# Side-chain changes in a minibinder against a LysR family regulator

The target is a LysR family transcriptional regulator from Actinomycetes, possibly one domain of it.

Target sequence: MDLVGACRAFVSVSEYGGFTDGAAAAGMSQSVASRRIASLEERFGAQLFERTFRRPVLTPFGRDMLASAVQLVHAADVLLAEAEAVKHQPWRLAVPATCSAVALARLVAEARGHGVRLDLRPAGPSRRKELLHAHQVRAALLAVPAQEASWAVPLGLAGARDGGARRIHVETLRLGGGGRGPPPRRGVPPRGAGATQRAPPDPRA

Starting binder: SEEELKAAVAAAIKKMKKLRDELGLTTFEFRVVRENEDGEPEKSFNMIMHDPFEYMSEEKLKKLLETIIRRGFELFEGESPEQ

In silico complex, binder last:
């Protein structure tokens, strides 16, 4: 039994004073609404509506349960609305505070062209690390000393043709967060990464 | 070239998915290194991401990483490397 759907049917039939109109308002057929209400009554062990009338008339138990059912339906609606808002939330990215407005605008525009909405958070280097650790941003860009990459991708950029070859290395490394970092100094406590972070929420990737 | 960029990003995403699936990791580091004429590292930056696959489709993440590689060094023109 879908408890939320059953409560939705109960509330809507009560509000509209009819199974047909109440079911339609709840986005279900009259037969589905009737079955859901009957299942709810079976679960509660008491009737919500009098059985002897064609029109839905609340029992004393039905009247007493109505407010709680309304609250449950409302909470479910809020949850669904929040889920939609989260899916459309811009991706928060911490970037250097020294970025030019033009560089930021180009990044946002190019990402938007690919269906990615960015919320850029300019901040100094220490603050960007703090925002990342506190999960206030989804990601952060950090300047690091030039070092050998695990692997490299040469790019044919205008700079490579202007004064020599320039290549951009791309590598993926495990760092902090959800794993085992270097021995503790700053990596474990300040980053908020713990042993329990290995199990993210169970949505599919 | 553009095809090399796309291949590198696809490889990075595949590696991150493998690490997530095998070890349960949720935070990943993506480093971009620019080399000089002699093939030595000249400049680099990291992108550290929490749960990239939870909030963005793989296709969108791929495009985002490509965008970061194209544009990322412009963002650091006024900033020195830090540890």
């Amino acid at each position: 039994m879908d408890l939320v759907g059953a409560c939705r049917a109960f509330v809507s039939v009560s509000e509209y004073g009819g199974f047909t109109d109440g079911a339609a308002a709840a986005g279900m057929s009259q037969s589905v609404a009737s079955r859901r209400i009957a299942s709810l009554e079976e679960r509660f062990g008491a009737q919500l509506f009098e059985r002897t009338f064609r029109r839905p008339v609340l029992t004393p138990f039905g009247r007493d349960m109505l407010a709680s059912a309304v609250q449950l339906v409302h909470a479910a609606d809020v949850l669904l609305a929040e889920a939609e808002a989260v899916k459309h939330q811009p991706w928060r990215l911490a970037v250097p505070a020294t970025c030019s407005a033009v560089a930021l605008a180009r990044l946002v525009a190019e990402a938007r062209g690919h269906g990615v909405r960015l919320d850029l958070r300019p901040a100094g280097p220490s603050r960007r690390k703090e925002l990342l650790h506190a999960h206030q941003v989804r990601a952060a860009l950090l300047a690091v000393p030039a070092q050998e990459a695990s692997w490299a991708v040469p790019l044919g950029l205008a700079g490579a043709r202007d004064g020599g070859a320039r290549r951009i290395h791309v590598e993926t490394l495990r760092l902090g967060g959800g794993g085992r970092g270097p021995p503790p100094r700053r990596g474990v406590p300040p980053r908020g990464a713990g042993a329990t972070q290995r199990a993210p929420p169970d949505p599919r990737a | 070239s553009e095809e090399e960029l796309k291949a590198a990003v696809a490889a990075a995403i595949k590696k991150m998915k493998k690490l997530r699936d095998e070890l349960g990791l949720t935070t990943f580091e993506f480093r971009v290194v620019r080399e000089n004429e002699d093939g030595e590292p000249e400049k680099s930056f990291n992108m550290i991401m929490h749960d990239p696959f939870e909030y963005m489709s793989e296709e969108k993440l791929k495009k985002l990483l490509e965008t970061i590689i194209r544009r990322g060094f412009e963002l650091f023109e006024g900033e020195s490397p830090e540890q």

All structures and outcomes here are computed, not measured, and real binding may differ.

## His50 to Asp, Lys63 to Leu and Phe76 to Trp

The starting binder is the first baseline. Its second-strand His50 touches target Leu132, His135 and Arg138. In its second helix, Lys63 meets target His114, and Phe76 nestles among target Pro96, Leu141, Leu142 and Ala143. How do these changes affect predicted binding?

Prediction: They erode it. The binder shifts, and Asp50 gains a salt bridge to target Arg138 but loses Leu132. Leu63 and Trp76 keep the same partners. The larger ring may fit less well, but no single change can be blamed.

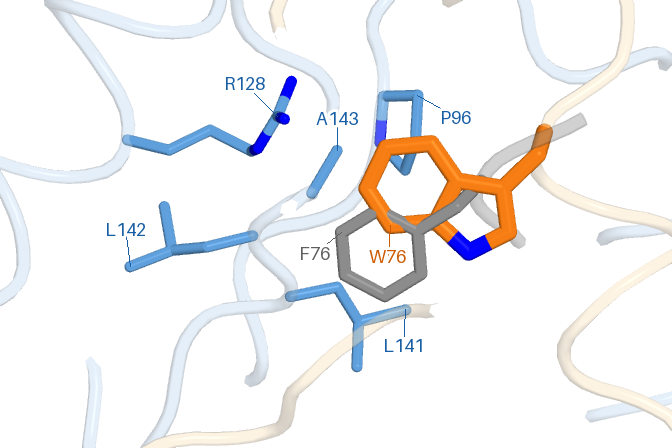
Phe76 to Trp, with the old side chain gray, the new one orange, and target residues including Pro96, Leu141 and Ala143 blue. Dashes in these pictures mark polar contacts in a single prediction; the text counts only contacts that most of the models share.

## Phe30 to Tyr

Phe30, in the binder's first strand, rests against target Val170. Should I prioritize a tyrosine here?

Prediction: There is no particular reason to, as modelled binding is about the same. Tyr30 still meets Val170, so the added hydroxyl seems merely tolerated.

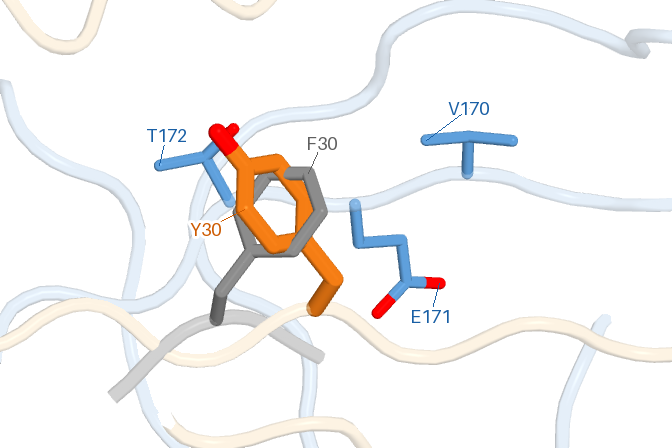
Phe30 to Tyr beside target Val170, Glu171 and Thr172.

## Lys43 to Arg

Lys43, in the binder's second strand, only grazes target Ala146. Is the target expected to be bound less tightly with arginine there?

Prediction: No, about equally tightly. Arg43 keeps both the positive charge and the marginal contact.

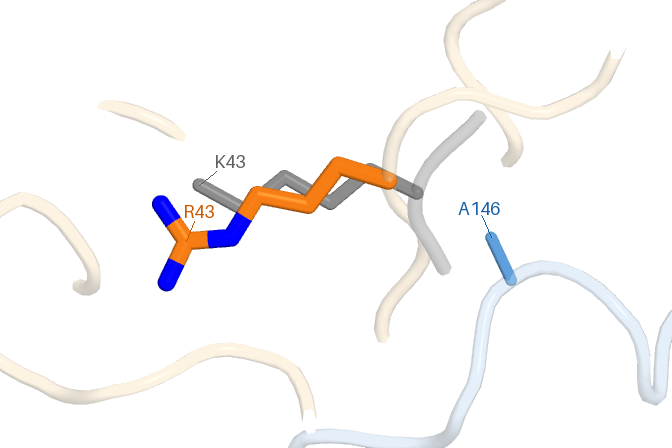
Lys43 to Arg near target Ala146.

## Ala8 to Trp, Met16 to Leu and Ser44 to Lys

In the binder's first helix, Ala8 touches target Val153 and Met16 touches target Thr172. Its second-strand Ser44 hydrogen-bonds to the target backbone at Val144 and Pro145. I am considering ordering this mutant: is its predicted binding better or worse than the baseline's?

Prediction: Worse. The binder shifts, Trp8 finds no stable partner, Leu16 only brushes target Leu155, and Lys44 loses the serine's hydrogen bonds. Small residues may suit positions 8 and 44, though the changes are not tested separately.

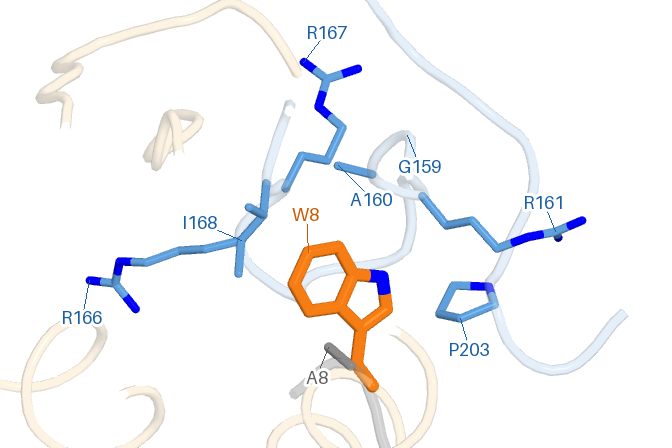
Ala8 to Trp near target Arg161, Arg166 and Ile168, with the old binder laid onto the new pose.

## Glu29 to Gln, Phe76 to Pro and Ser80 to His

The binder's first-strand Glu29 pairs its backbone with target Leu173. Binder Phe76 fills the patch around target Pro96 and Leu141, while loop residue Ser80 skims target Ala143. What does this mutant do to modelled binding?

Prediction: It weakens it. The pose moves, Gln29 loses the backbone bond, and His80 makes no lasting contact. Pro76 touches target Thr98 and Cys99 instead of the hydrophobic patch. Trading an aromatic ring for a helix-breaking residue is a plausible cause, but it is not isolated.

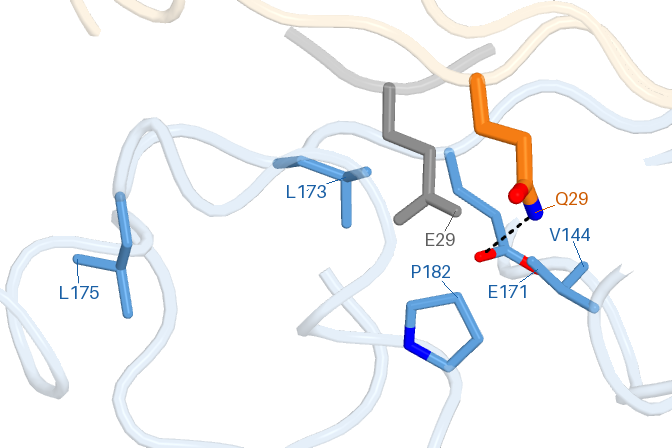
Glu29 to Gln near target Glu171, Leu173 and Leu175.

## Arg34 to Asp

The binder's first-strand Arg34 lies against the similarly charged target Arg166 and pairs its backbone with target Arg167. Does reversing the charge deserve priority?

Prediction: Not especially, since expected binding holds steady. Asp34 forms salt bridges with target Arg161 and Arg166 but loses the backbone bond, so gain and loss may cancel.

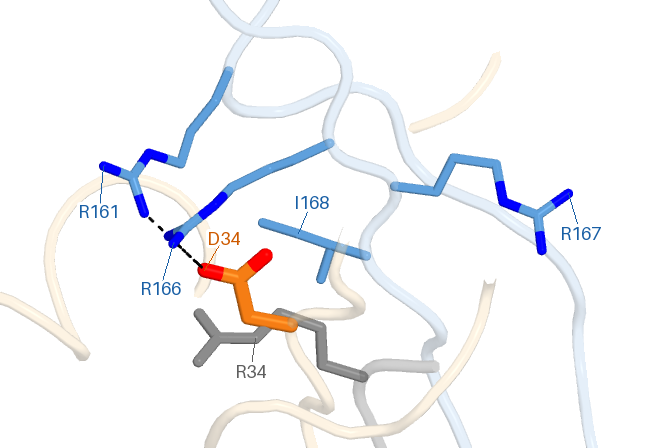
Arg34 to Asp among target Arg161, Arg166 and Arg167.

## Glu82 to Phe

Glu82, in the binder's tail, touches target Pro125. Will phenylalanine loosen the predicted grip?

Prediction: No, it stays about the same. Phe82 leaves Pro125 and scarcely reaches target Ala143, suggesting that this position contributes little.

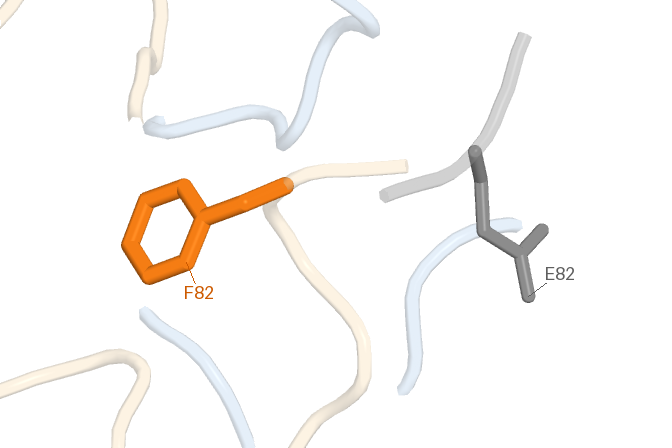
Glu82 to Phe, with the old binder laid onto the new pose and no target residue close enough to draw.

## Met47 to Phe

The binder's second-strand Met47 sits against target Trp91 and Leu141. Before I order this mutant, is it expected to bind better or worse than the baseline?

Prediction: Neither. Phe47 keeps those partners and adds target Leu93 and Ala139, but the binder shifts and loses some first-strand contacts, perhaps offsetting the extra packing.

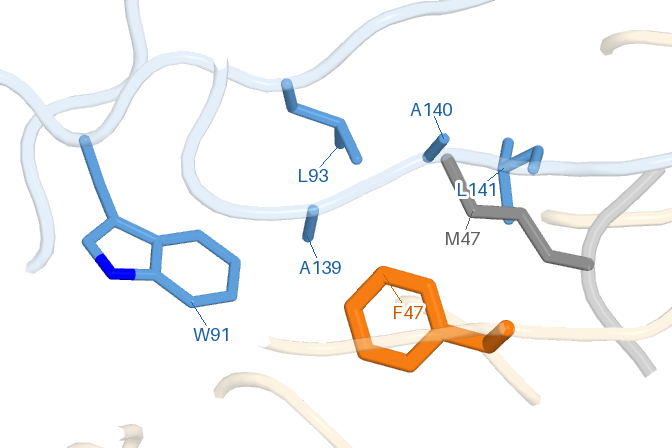
Met47 to Phe against target Trp91, Leu93, Ala139 and Leu141.

## Thr67 to Ile

Thr67, in the binder's second helix, contacts target Glu110. How does isoleucine alter computed binding?

Prediction: It boosts it, and this mutant becomes the baseline. Ile67 touches both Glu110 and Ala111 on the target helix. Isoleucine is branched like threonine but larger and nonpolar, so it probably covers this surface better without burying a hydroxyl.

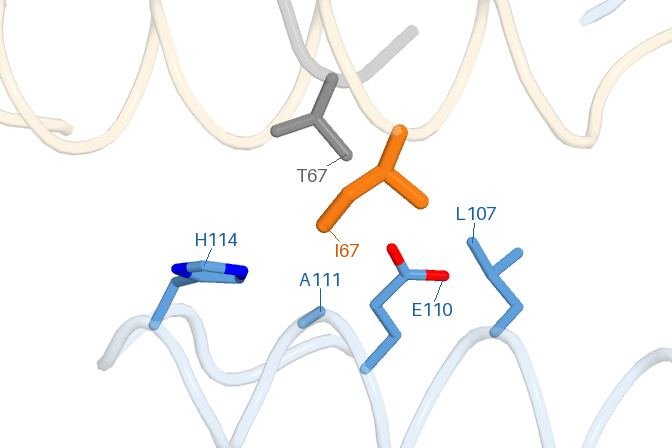
Thr67 to Ile facing target Leu107, Glu110, Ala111 and His114.

## Val33 to Phe

The binder's first-strand Val33 touches target His169 and pairs its backbone with target Arg167. Should a phenylalanine here move up my list?

Prediction: There is little reason, as modelled binding matches the Ile67 baseline. Phe33 reaches target Ala146, Ala149, His169 and Glu171, and its backbone bond moves to His169. The contacts do not explain why the wider reach brings no gain.

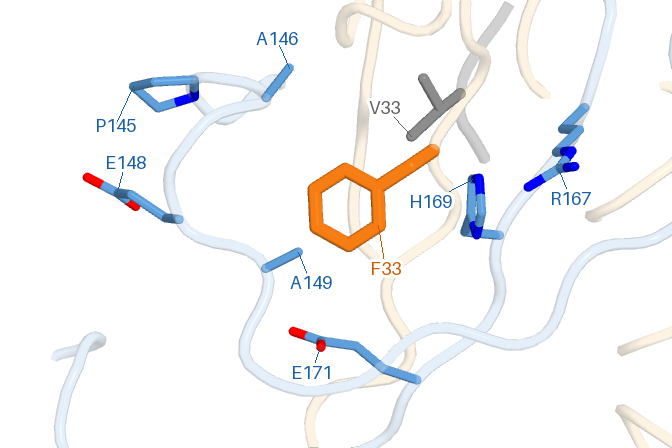
Val33 to Phe among target Ala146, Ala149, His169 and Glu171.

## Glu29 to Arg

In this baseline, binder Glu29 pairs its backbone with target Glu171, placing two negative charges close together. Is the target predicted to be held less tightly with arginine?

Prediction: No, about as tightly. Arg29 forms a salt bridge with target Glu171 and a hydrogen bond with target Ser150. The backbone bond disappears, however, and competition from water may limit what the new bonds are worth.

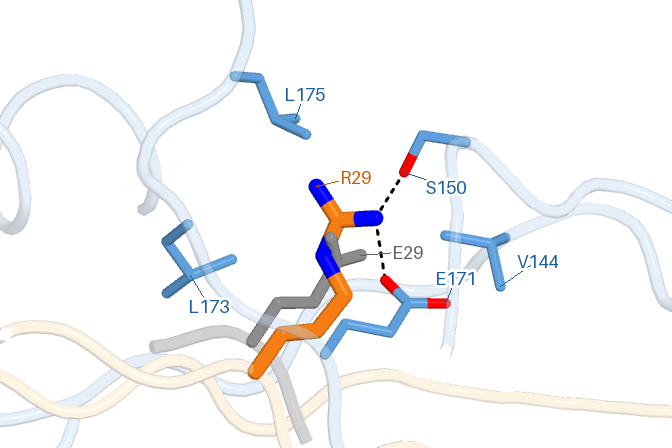
Glu29 to Arg near target Ser150, Glu171 and Leu173.

## Glu54 to Gln

Glu54, in a binder loop, has no persistent target contact. If I order this mutant, should I expect better or worse binding than the baseline's?

Prediction: About the same. Gln54 also lacks a steady partner, so the lost charge probably matters little.

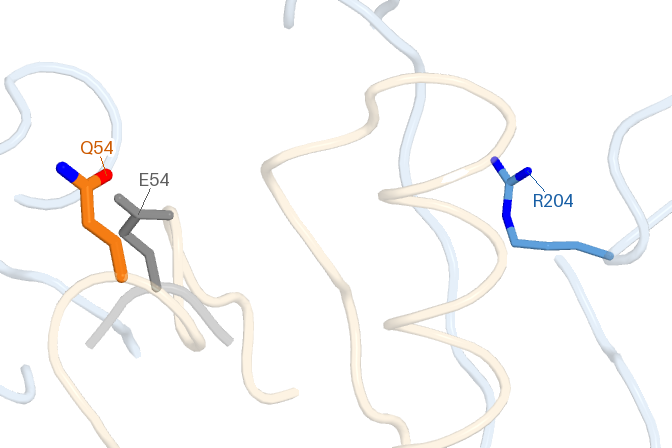
Glu54 to Gln with target Arg204.

## Ser1 to Gly, Val33 to Phe and Asn46 to Ala

The binder's terminal Ser1 grazes target Ala158 and Arg161, and its Val33 meets target Arg167 and His169. Its second-strand Asn46 pairs its backbone with target Leu142 and touches target Val144. How does expected binding respond?

Prediction: It improves, and all three changes join Ile67 in the baseline. Phe33 lies against both Arg167 and His169, Ala46 keeps the asparagine's contacts, and Gly1 stays peripheral. Phe33 alone makes no clear difference, so the gain seems to need at least one of the other changes. Removing a polar amide beside target Val144 may help.

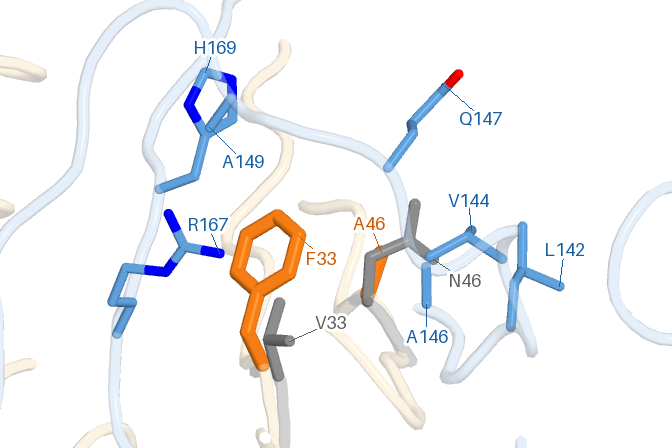
Val33 to Phe and Asn46 to Ala near target Leu142, Val144, Arg167 and His169.

## Ala7 to Lys, Glu29 to Arg and Glu40 to Asp

The binder's first-helix Ala7 and loop residue Glu40 lack stable target contacts, while its Glu29 pairs with target Glu171 and touches target Leu173. Is this mutant a priority?

Prediction: Not particularly, as computed binding is essentially unchanged. Lys7 and Asp40 find no steady partners, and Arg29 pairs its backbone with Leu173. Again, removing the like charge near Glu171 brings no evident benefit.

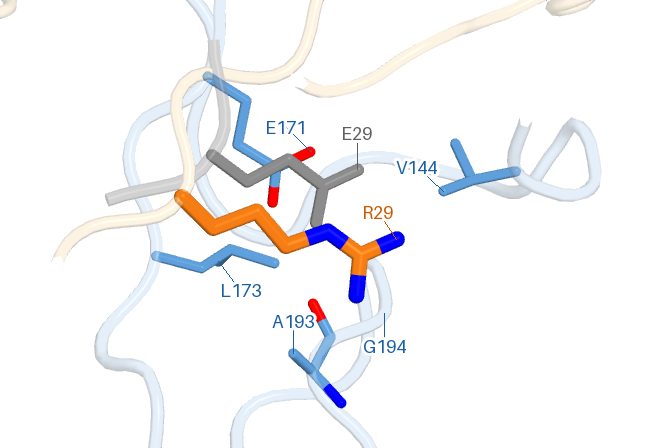
Glu29 to Arg near target Val144, Glu171 and Leu173.

## Glu40 to Asp

Here binder Glu40, which has no lasting target partner, is shortened on its own. Will modelled binding be less tight?

Prediction: No, about equally tight. Asp40 keeps the charge and likewise stays off the interface.

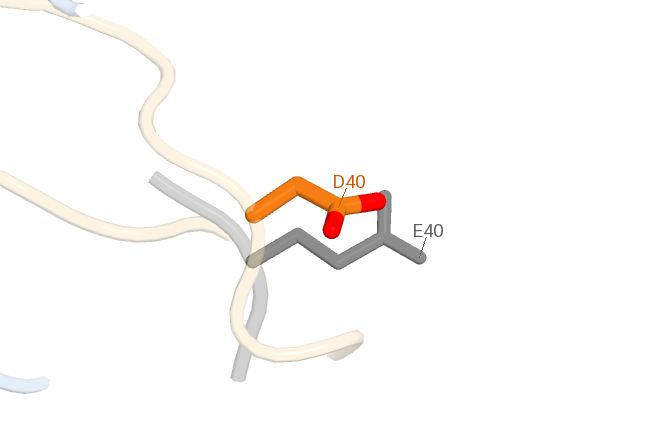
Glu40 to Asp, with no target residue close enough to draw.

## The resulting design and what the target favors

The best design carries Ser1 to Gly, Val33 to Phe, Asn46 to Ala and Thr67 to Ile. It is predicted to bind better than the start, with a confidently modelled interface.

Final binder: GEEELKAAVAAAIKKMKKLRDELGLTTFEFRVFRENEDGEPEKSFAMIMHDPFEYMSEEKLKKLLEIIIRRGFELFEGESPEQ

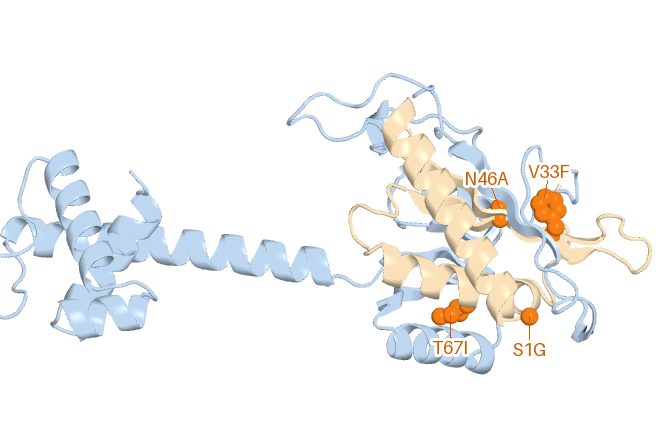
The final complex, with the target pale blue, the binder pale orange and the changed side chains as orange spheres.

The predictions favor a binder whose two strands pair with the target's backbone, one along target Arg167 to Leu173 and the other along Arg138 to Leu142. Nonpolar side chains fill in around this pairing. Methionine or phenylalanine at binder position 47 covers target Trp91 and Leu141, and binder Phe76 occupies the patch by target Pro96. The clearest single gain is isoleucine at 67, against target Glu110 and Ala111. Binder Phe33 and Ala46 are favored as a set with Gly1.

The predictions also favor keeping binder Ala8, Ser44, His50 and Phe76, and so avoiding bulk at 8 and 44, aspartate at 50, and tryptophan or proline at 76, though that evidence comes only from combined changes. New salt bridges at binder positions 29 and 34, and changes to loop residues away from the target, offer no predicted advantage.